The surface covered by this minibinder, on bacterial holo-[acyl-carrier-protein] synthase, was a stretch of helices and loops where aromatic side chains lay among arginines and a lysine. Structures and changes in binding alike came from computation, and none was checked by experiment.

Target sequence: MIIGLGIDIVDIARLEAIYSRFGRRFLEKIFTPRELSVLPDNALSHIAGRFAAKEAAVKALGTGFSRGIGPQDIETLRNENGDPQLHFLQQAALRAQSLGVARGHLSISHERSVAAAVVVLEA

Starting binder: QYLFSKRANELYAKGLLDDEGMEMYLNILDIFFDYLEDFKSIEEVEKFIDKAFAKLDKKVAKTITEEERKEVKKEFKETKKDMLLIYEMVKANQ

The binder's second and fourth helices met the target's Phe22 and Phe26, with acidic side chains facing its Arg14, Arg21, Arg25 and Lys29. Each step mutated the binder and was compared with the baseline, the best design up to that point.

The first step was Glu75→Asp/Asp82→Ser. Both original residues formed salt bridges with the target's Arg21, and Asp82 also engaged Arg14, Ile18 and Phe22. The variant was far less likely to bind, by the model, and could not be placed reliably. Shortening one acid and removing the other probably weakened the pairing with the arginines.

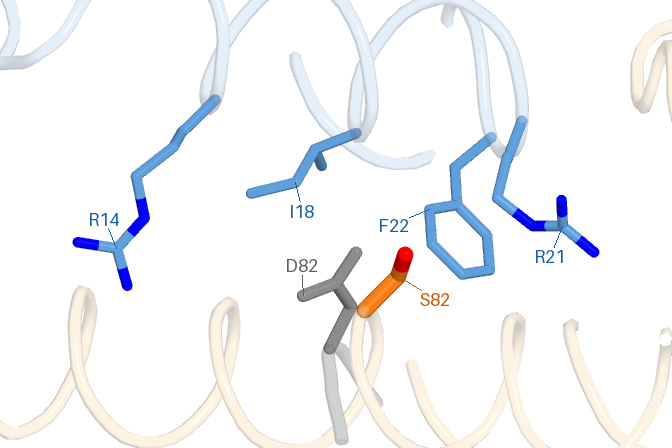
Asp82→Ser near the target's Arg14, Ile18, Arg21 and Phe22, with the old side chain gray, the new one orange and target residues blue. Throughout, dashed lines are the polar contacts of just the one model drawn; the text follows the consensus of the predictions, so the two can differ.

In Leu3→Val/Leu29→Gly, the first leucine had grazed the target's Arg24 and the second had rested on Phe22. The pair was predicted to be very harmful, leaving no dependable binding mode. Glycine may have both uncovered Phe22 and loosened the second helix, though its effect was not isolated.

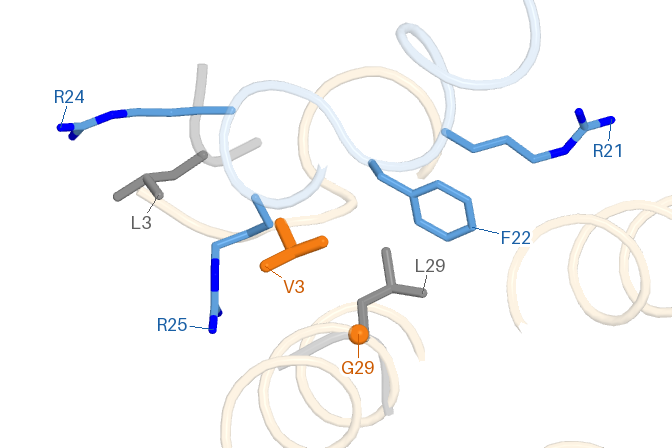
Leu3→Val/Leu29→Gly, overlaid on the baseline pose, near the target's Phe22 and Arg24.

Tyr2→Met/Glu37→Phe replaced a tyrosine that lay against the target's Tyr19 and shared a backbone hydrogen bond with Arg24, along with a glutamate paired with Lys29. By the model, binding became much less likely, and the placement was uncertain. Losing the aromatic contact, the salt bridge or both could explain this.

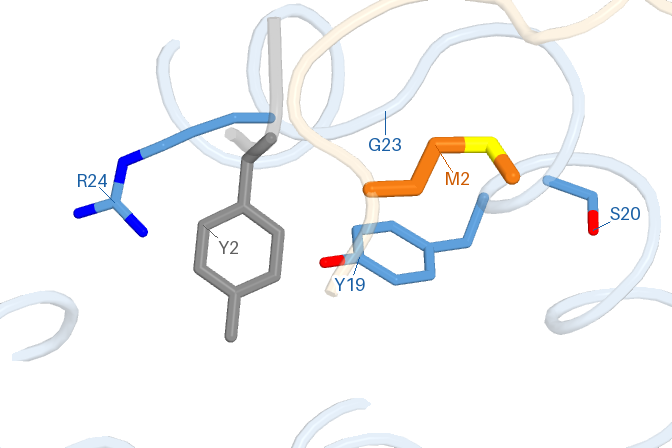
Tyr2→Met near the target's Tyr19 and Arg24.

Next came Glu78→Tyr/Asp82→Val. Glu78 only brushed the target's Arg21, while Asp82 bridged Arg14 and Arg21. The predicted harm was large, and no convincing complex emerged. Two acids had left a basic patch, which likely had little use for uncharged replacements.

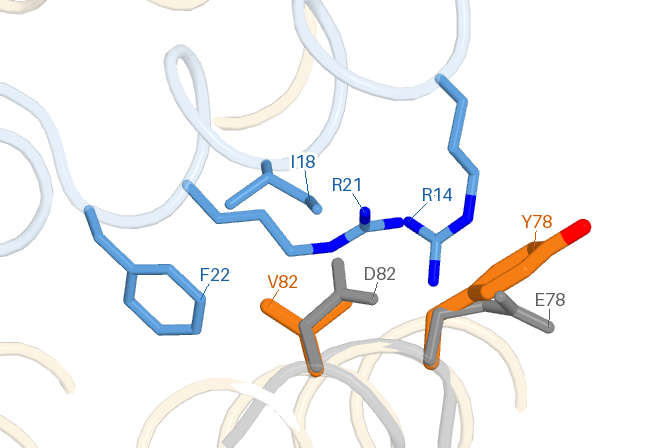
Glu78→Tyr/Asp82→Val, overlaid on the baseline pose, near the target's Arg14 and Arg21.

Met89→Arg changed a fourth-helix residue nestled against the target's Ile30 and Phe51. This variant was less likely to bind, by the model. The arginine reached the target's Glu55 and Phe65, but the binder's Asn93 lost its hydrogen bond to the target's Gly70. The new salt bridge apparently did not repay the lost contacts.

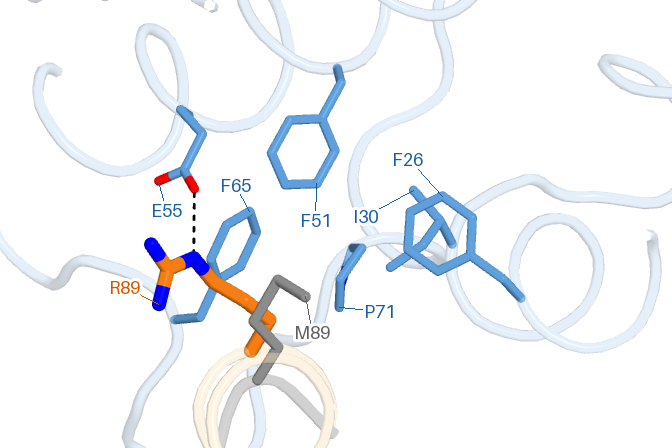
Met89→Arg among the target's Ile30, Phe51, Glu55 and Phe65.

Phe33→Val altered a ring lying against the target's Phe22, Arg25, Phe26 and Lys29. It was predicted to be severely harmful, with no trustworthy pose. Valine was presumably too small to span that surface.

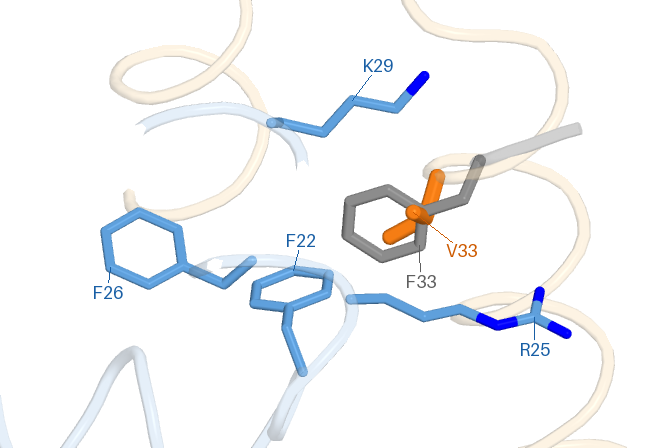
Phe33→Val beside the target's Phe22, Arg25, Phe26 and Lys29.

Before Thr79→Asp/Val90→Met, the threonine sat against the target's Phe22 and the valine just reached Lys29. The model made binding far less likely and found no settled arrangement. A charge beside the aromatic ring may have been costly, but the methionine could also have contributed.

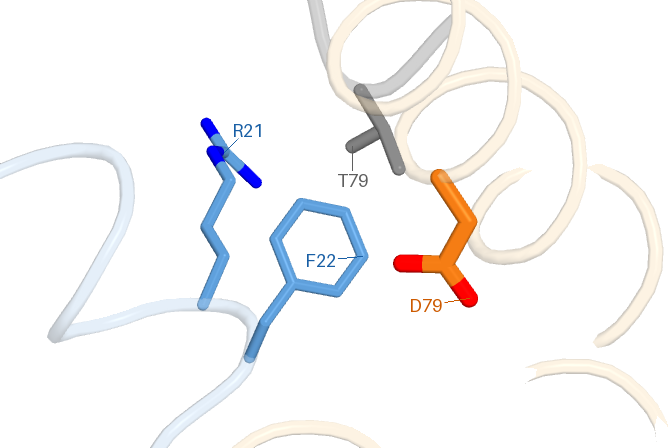
Thr79→Asp beside the target's Arg21 and Phe22.

Asp34→Glu lengthened a second-helix acid paired with the target's Arg25. The mutation was predicted to be harmful. Glutamate kept no lasting contact with the target, suggesting that this salt bridge depended on reach as well as charge.

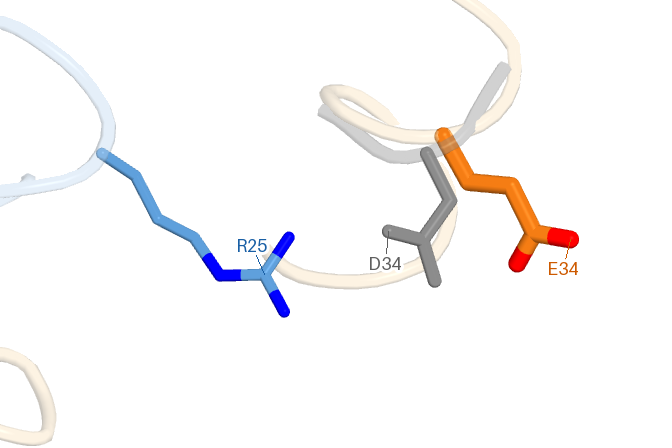
Asp34→Glu near the target's Arg25.

Ile86→Phe/Val90→Leu enlarged a residue seated on the target's Phe22 and Phe26 and another at the edge of Lys29. The design was less likely to bind, by the model. Phe86 now met the target's Ile18, Phe26 and Ile30, and Leu90 met Phe51 and Phe65. The binder shifted, gaining contacts with the target's Arg21 and Arg25, but its Lys6 and Arg7 lost their backbone hydrogen bonds to the target's Ser20. The added bulk seemed to fit only at the expense of that anchor.

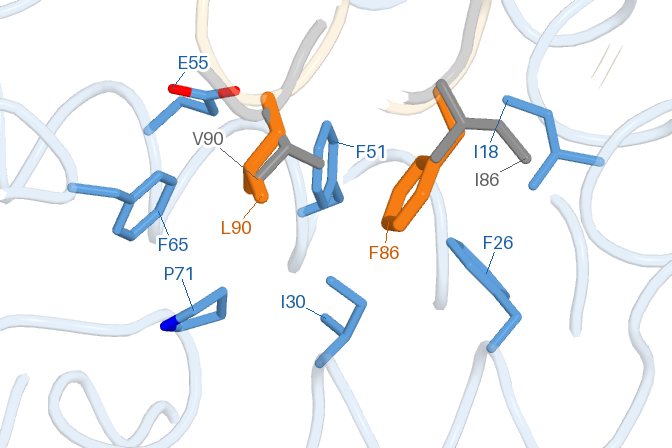
Ile86→Phe/Val90→Leu, with the old binder overlaid on the new pose, near the target's Ile18, Phe26, Ile30, Phe51 and Phe65.

Glu75→Arg/Asp82→Lys reversed the charges that paired with the target's Arg21 and, for Asp82, Arg14. Binding became far less likely, by the model, and the binder had no well-defined position. Repulsion had probably replaced attraction.

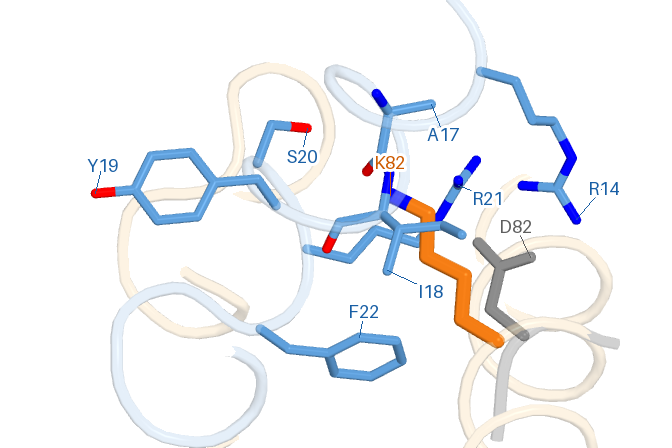
Asp82→Lys, overlaid on the baseline pose, near the target's Arg14, Arg21 and Phe22.

Phe33→Tyr/Asn93→Ser added a hydroxyl to the ring against the target's Phe22 and Phe26, and shortened the side chain bonded to the backbone of Gly70. Together they were predicted to be very harmful, and no reliable complex formed. The hydroxyl may have been hard to bury, or serine too short to reach.

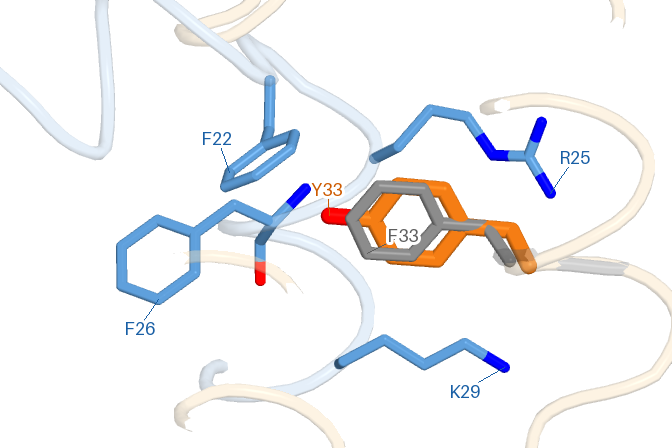
Phe33→Tyr, overlaid on the baseline pose, beside the target's Phe22, Arg25, Phe26 and Lys29.

Glu78→Met exchanged an acid in only glancing contact with the target's Arg21. The variant was much less likely to bind, by the model, and its pose was unresolved. So light a contact did not explain this, although longer-range attraction to the arginines may have mattered.

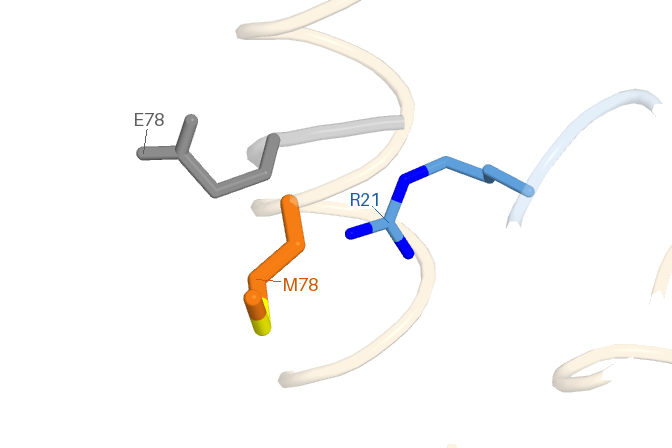
Glu78→Met near the target's Arg21.

Val90→Ala trimmed a side chain that skimmed the target's Lys29. The predicted effect was strongly harmful, with no credible placement. The marginal contact offered little explanation for a loss of this size.

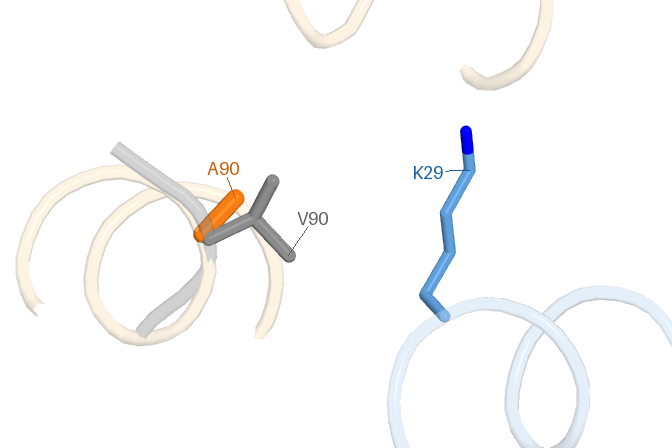
Val90→Ala, overlaid on the baseline pose, near the target's Lys29.

Phe4→Tyr/Thr79→Ala changed a loop residue with no persistent target contact and the threonine against the target's Phe22. The pair was predicted to be helpful and became the baseline. Tyr4 made a backbone hydrogen bond with the target's Gly23, while Ala79 lightly touched Arg21 and Phe22. The loop may have settled better, or alanine may have favored the helix, but neither mutation was tried alone.

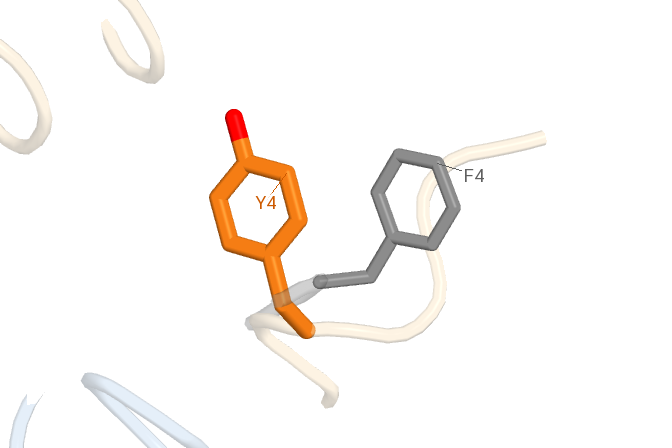
Phe4→Tyr, with no target residue close enough to be drawn.

On that background, Glu88→Arg reversed a fourth-helix charge that had no regular partner on the target. The design was more likely to bind, by the model, and was carried forward as the baseline. Arg88 found no partner either, although the binder's Val90 now rested against the target's Lys29. Any benefit was probably indirect, and the contacts did not establish its cause.

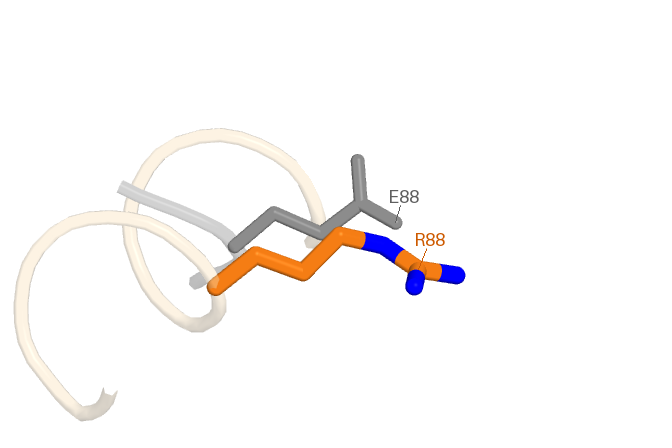
Glu88→Arg, with no target residue near enough to be shown.

Val90→Ile/Ala92→Met enlarged that valine on the target's Lys29 and an alanine that touched Phe65 and shared a backbone hydrogen bond with Gly68. The combination was predicted to be harmful. Ile90 stayed on Lys29 and the binder's Asn93 gained the target's Phe65, but Met92 disengaged, and the binder's Leu36 and Glu37 lost hold of Lys29. The larger side chains may have disturbed the fit around both the lysine and the target's loop.

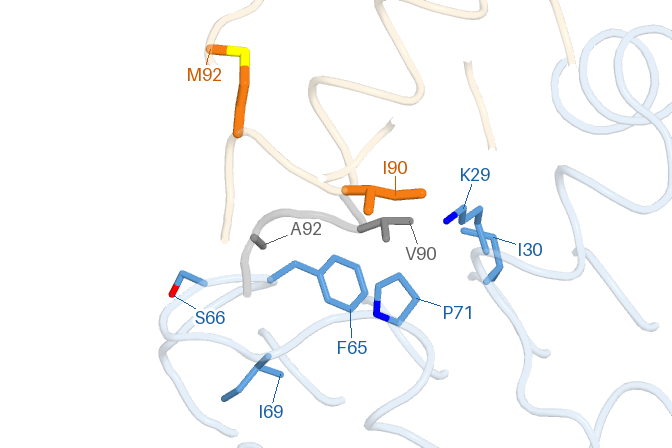
Val90→Ile/Ala92→Met near the target's Lys29, Ile30 and Phe65.

Leu85→Gly removed a side chain at the fringe of the target's Arg14 and Ile18. By the model, binding was less likely. Those light contacts vanished, and glycine may also have destabilized the fourth helix.

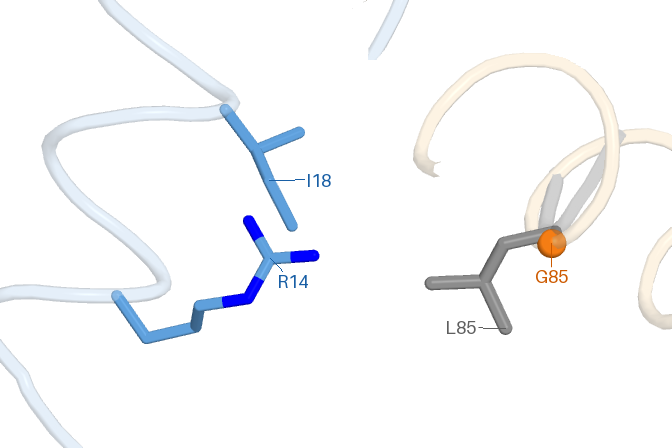
Leu85→Gly near the target's Arg14 and Ile18.

In Lys6→Ser/Phe33→Glu, the lysine had lain against the target's Ser20, bonded backbone to backbone. The phenylalanine had covered the target's Phe22, Arg25, Phe26 and Lys29, with a backbone hydrogen bond to the last. The pair was predicted to be highly harmful and gave no believable pose. Losing the ring was a plausible cause, as with valine earlier, though serine may have added to it.

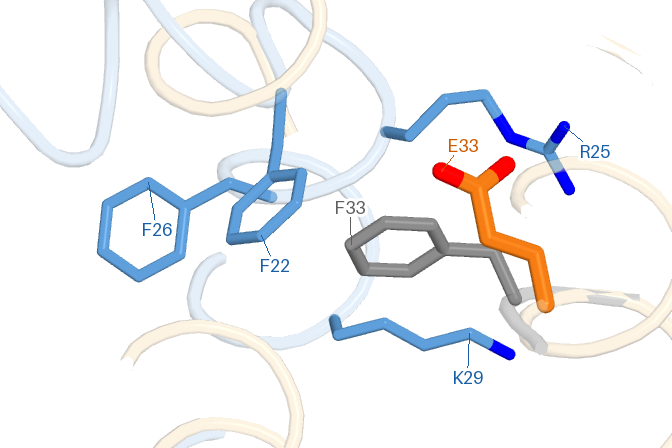
Phe33→Glu, overlaid on the baseline pose, beside the target's Phe22, Arg25, Phe26 and Lys29.

The best design overall carried Phe4→Tyr/Thr79→Ala/Glu88→Arg. It was more likely to bind than the start, by the model, and its interface was predicted with confidence. Here Tyr4 lay against the target's Arg25 and Ala79 against Arg21.

Final binder: QYLYSKRANELYAKGLLDDEGMEMYLNILDIFFDYLEDFKSIEEVEKFIDKAFAKLDKKVAKTITEEERKEVKKEFKEAKKDMLLIYRMVKANQ

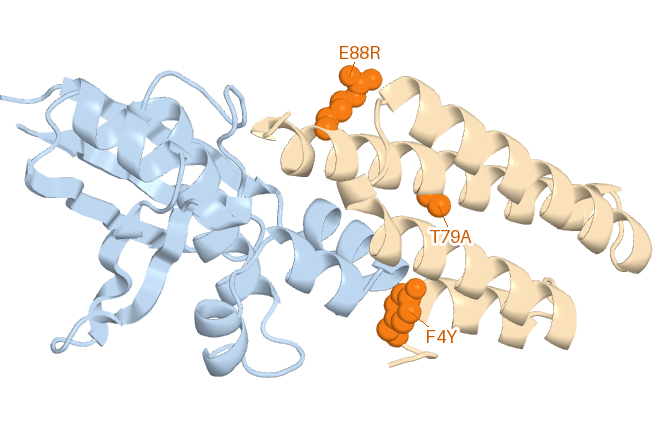
The final complex, with the target pale blue, the binder pale orange and the side chains that differ from the start as orange spheres.

The predictions favored a hydrophobic core over the target's Phe22 and Phe26, supplied by the binder's Phe33 with Leu29, Met83 and Ile86. Around it they favored acids on the binder: Glu75, Glu78 and Asp82 toward the target's Arg21 and Arg14, Asp30 and the short Asp34 toward Arg25, and Glu37 toward Lys29. At one end, the backbone of binder residues 6 and 7 held the target's Ser20. At the other, the binder's nonpolar Met89 and small Ala92 fitted near the target's Phe51 and Phe65, with valine preferred at position 90. Tyr4 and Ala79 were favored as a pair, and Arg88 without a direct contact. The changes to avoid, some seen only in combination, were removing or reversing the acids facing the basic patch, replacing Phe33, putting glycine in the helices, placing a charge at position 89, and adding bulk at positions 86, 90 and 92.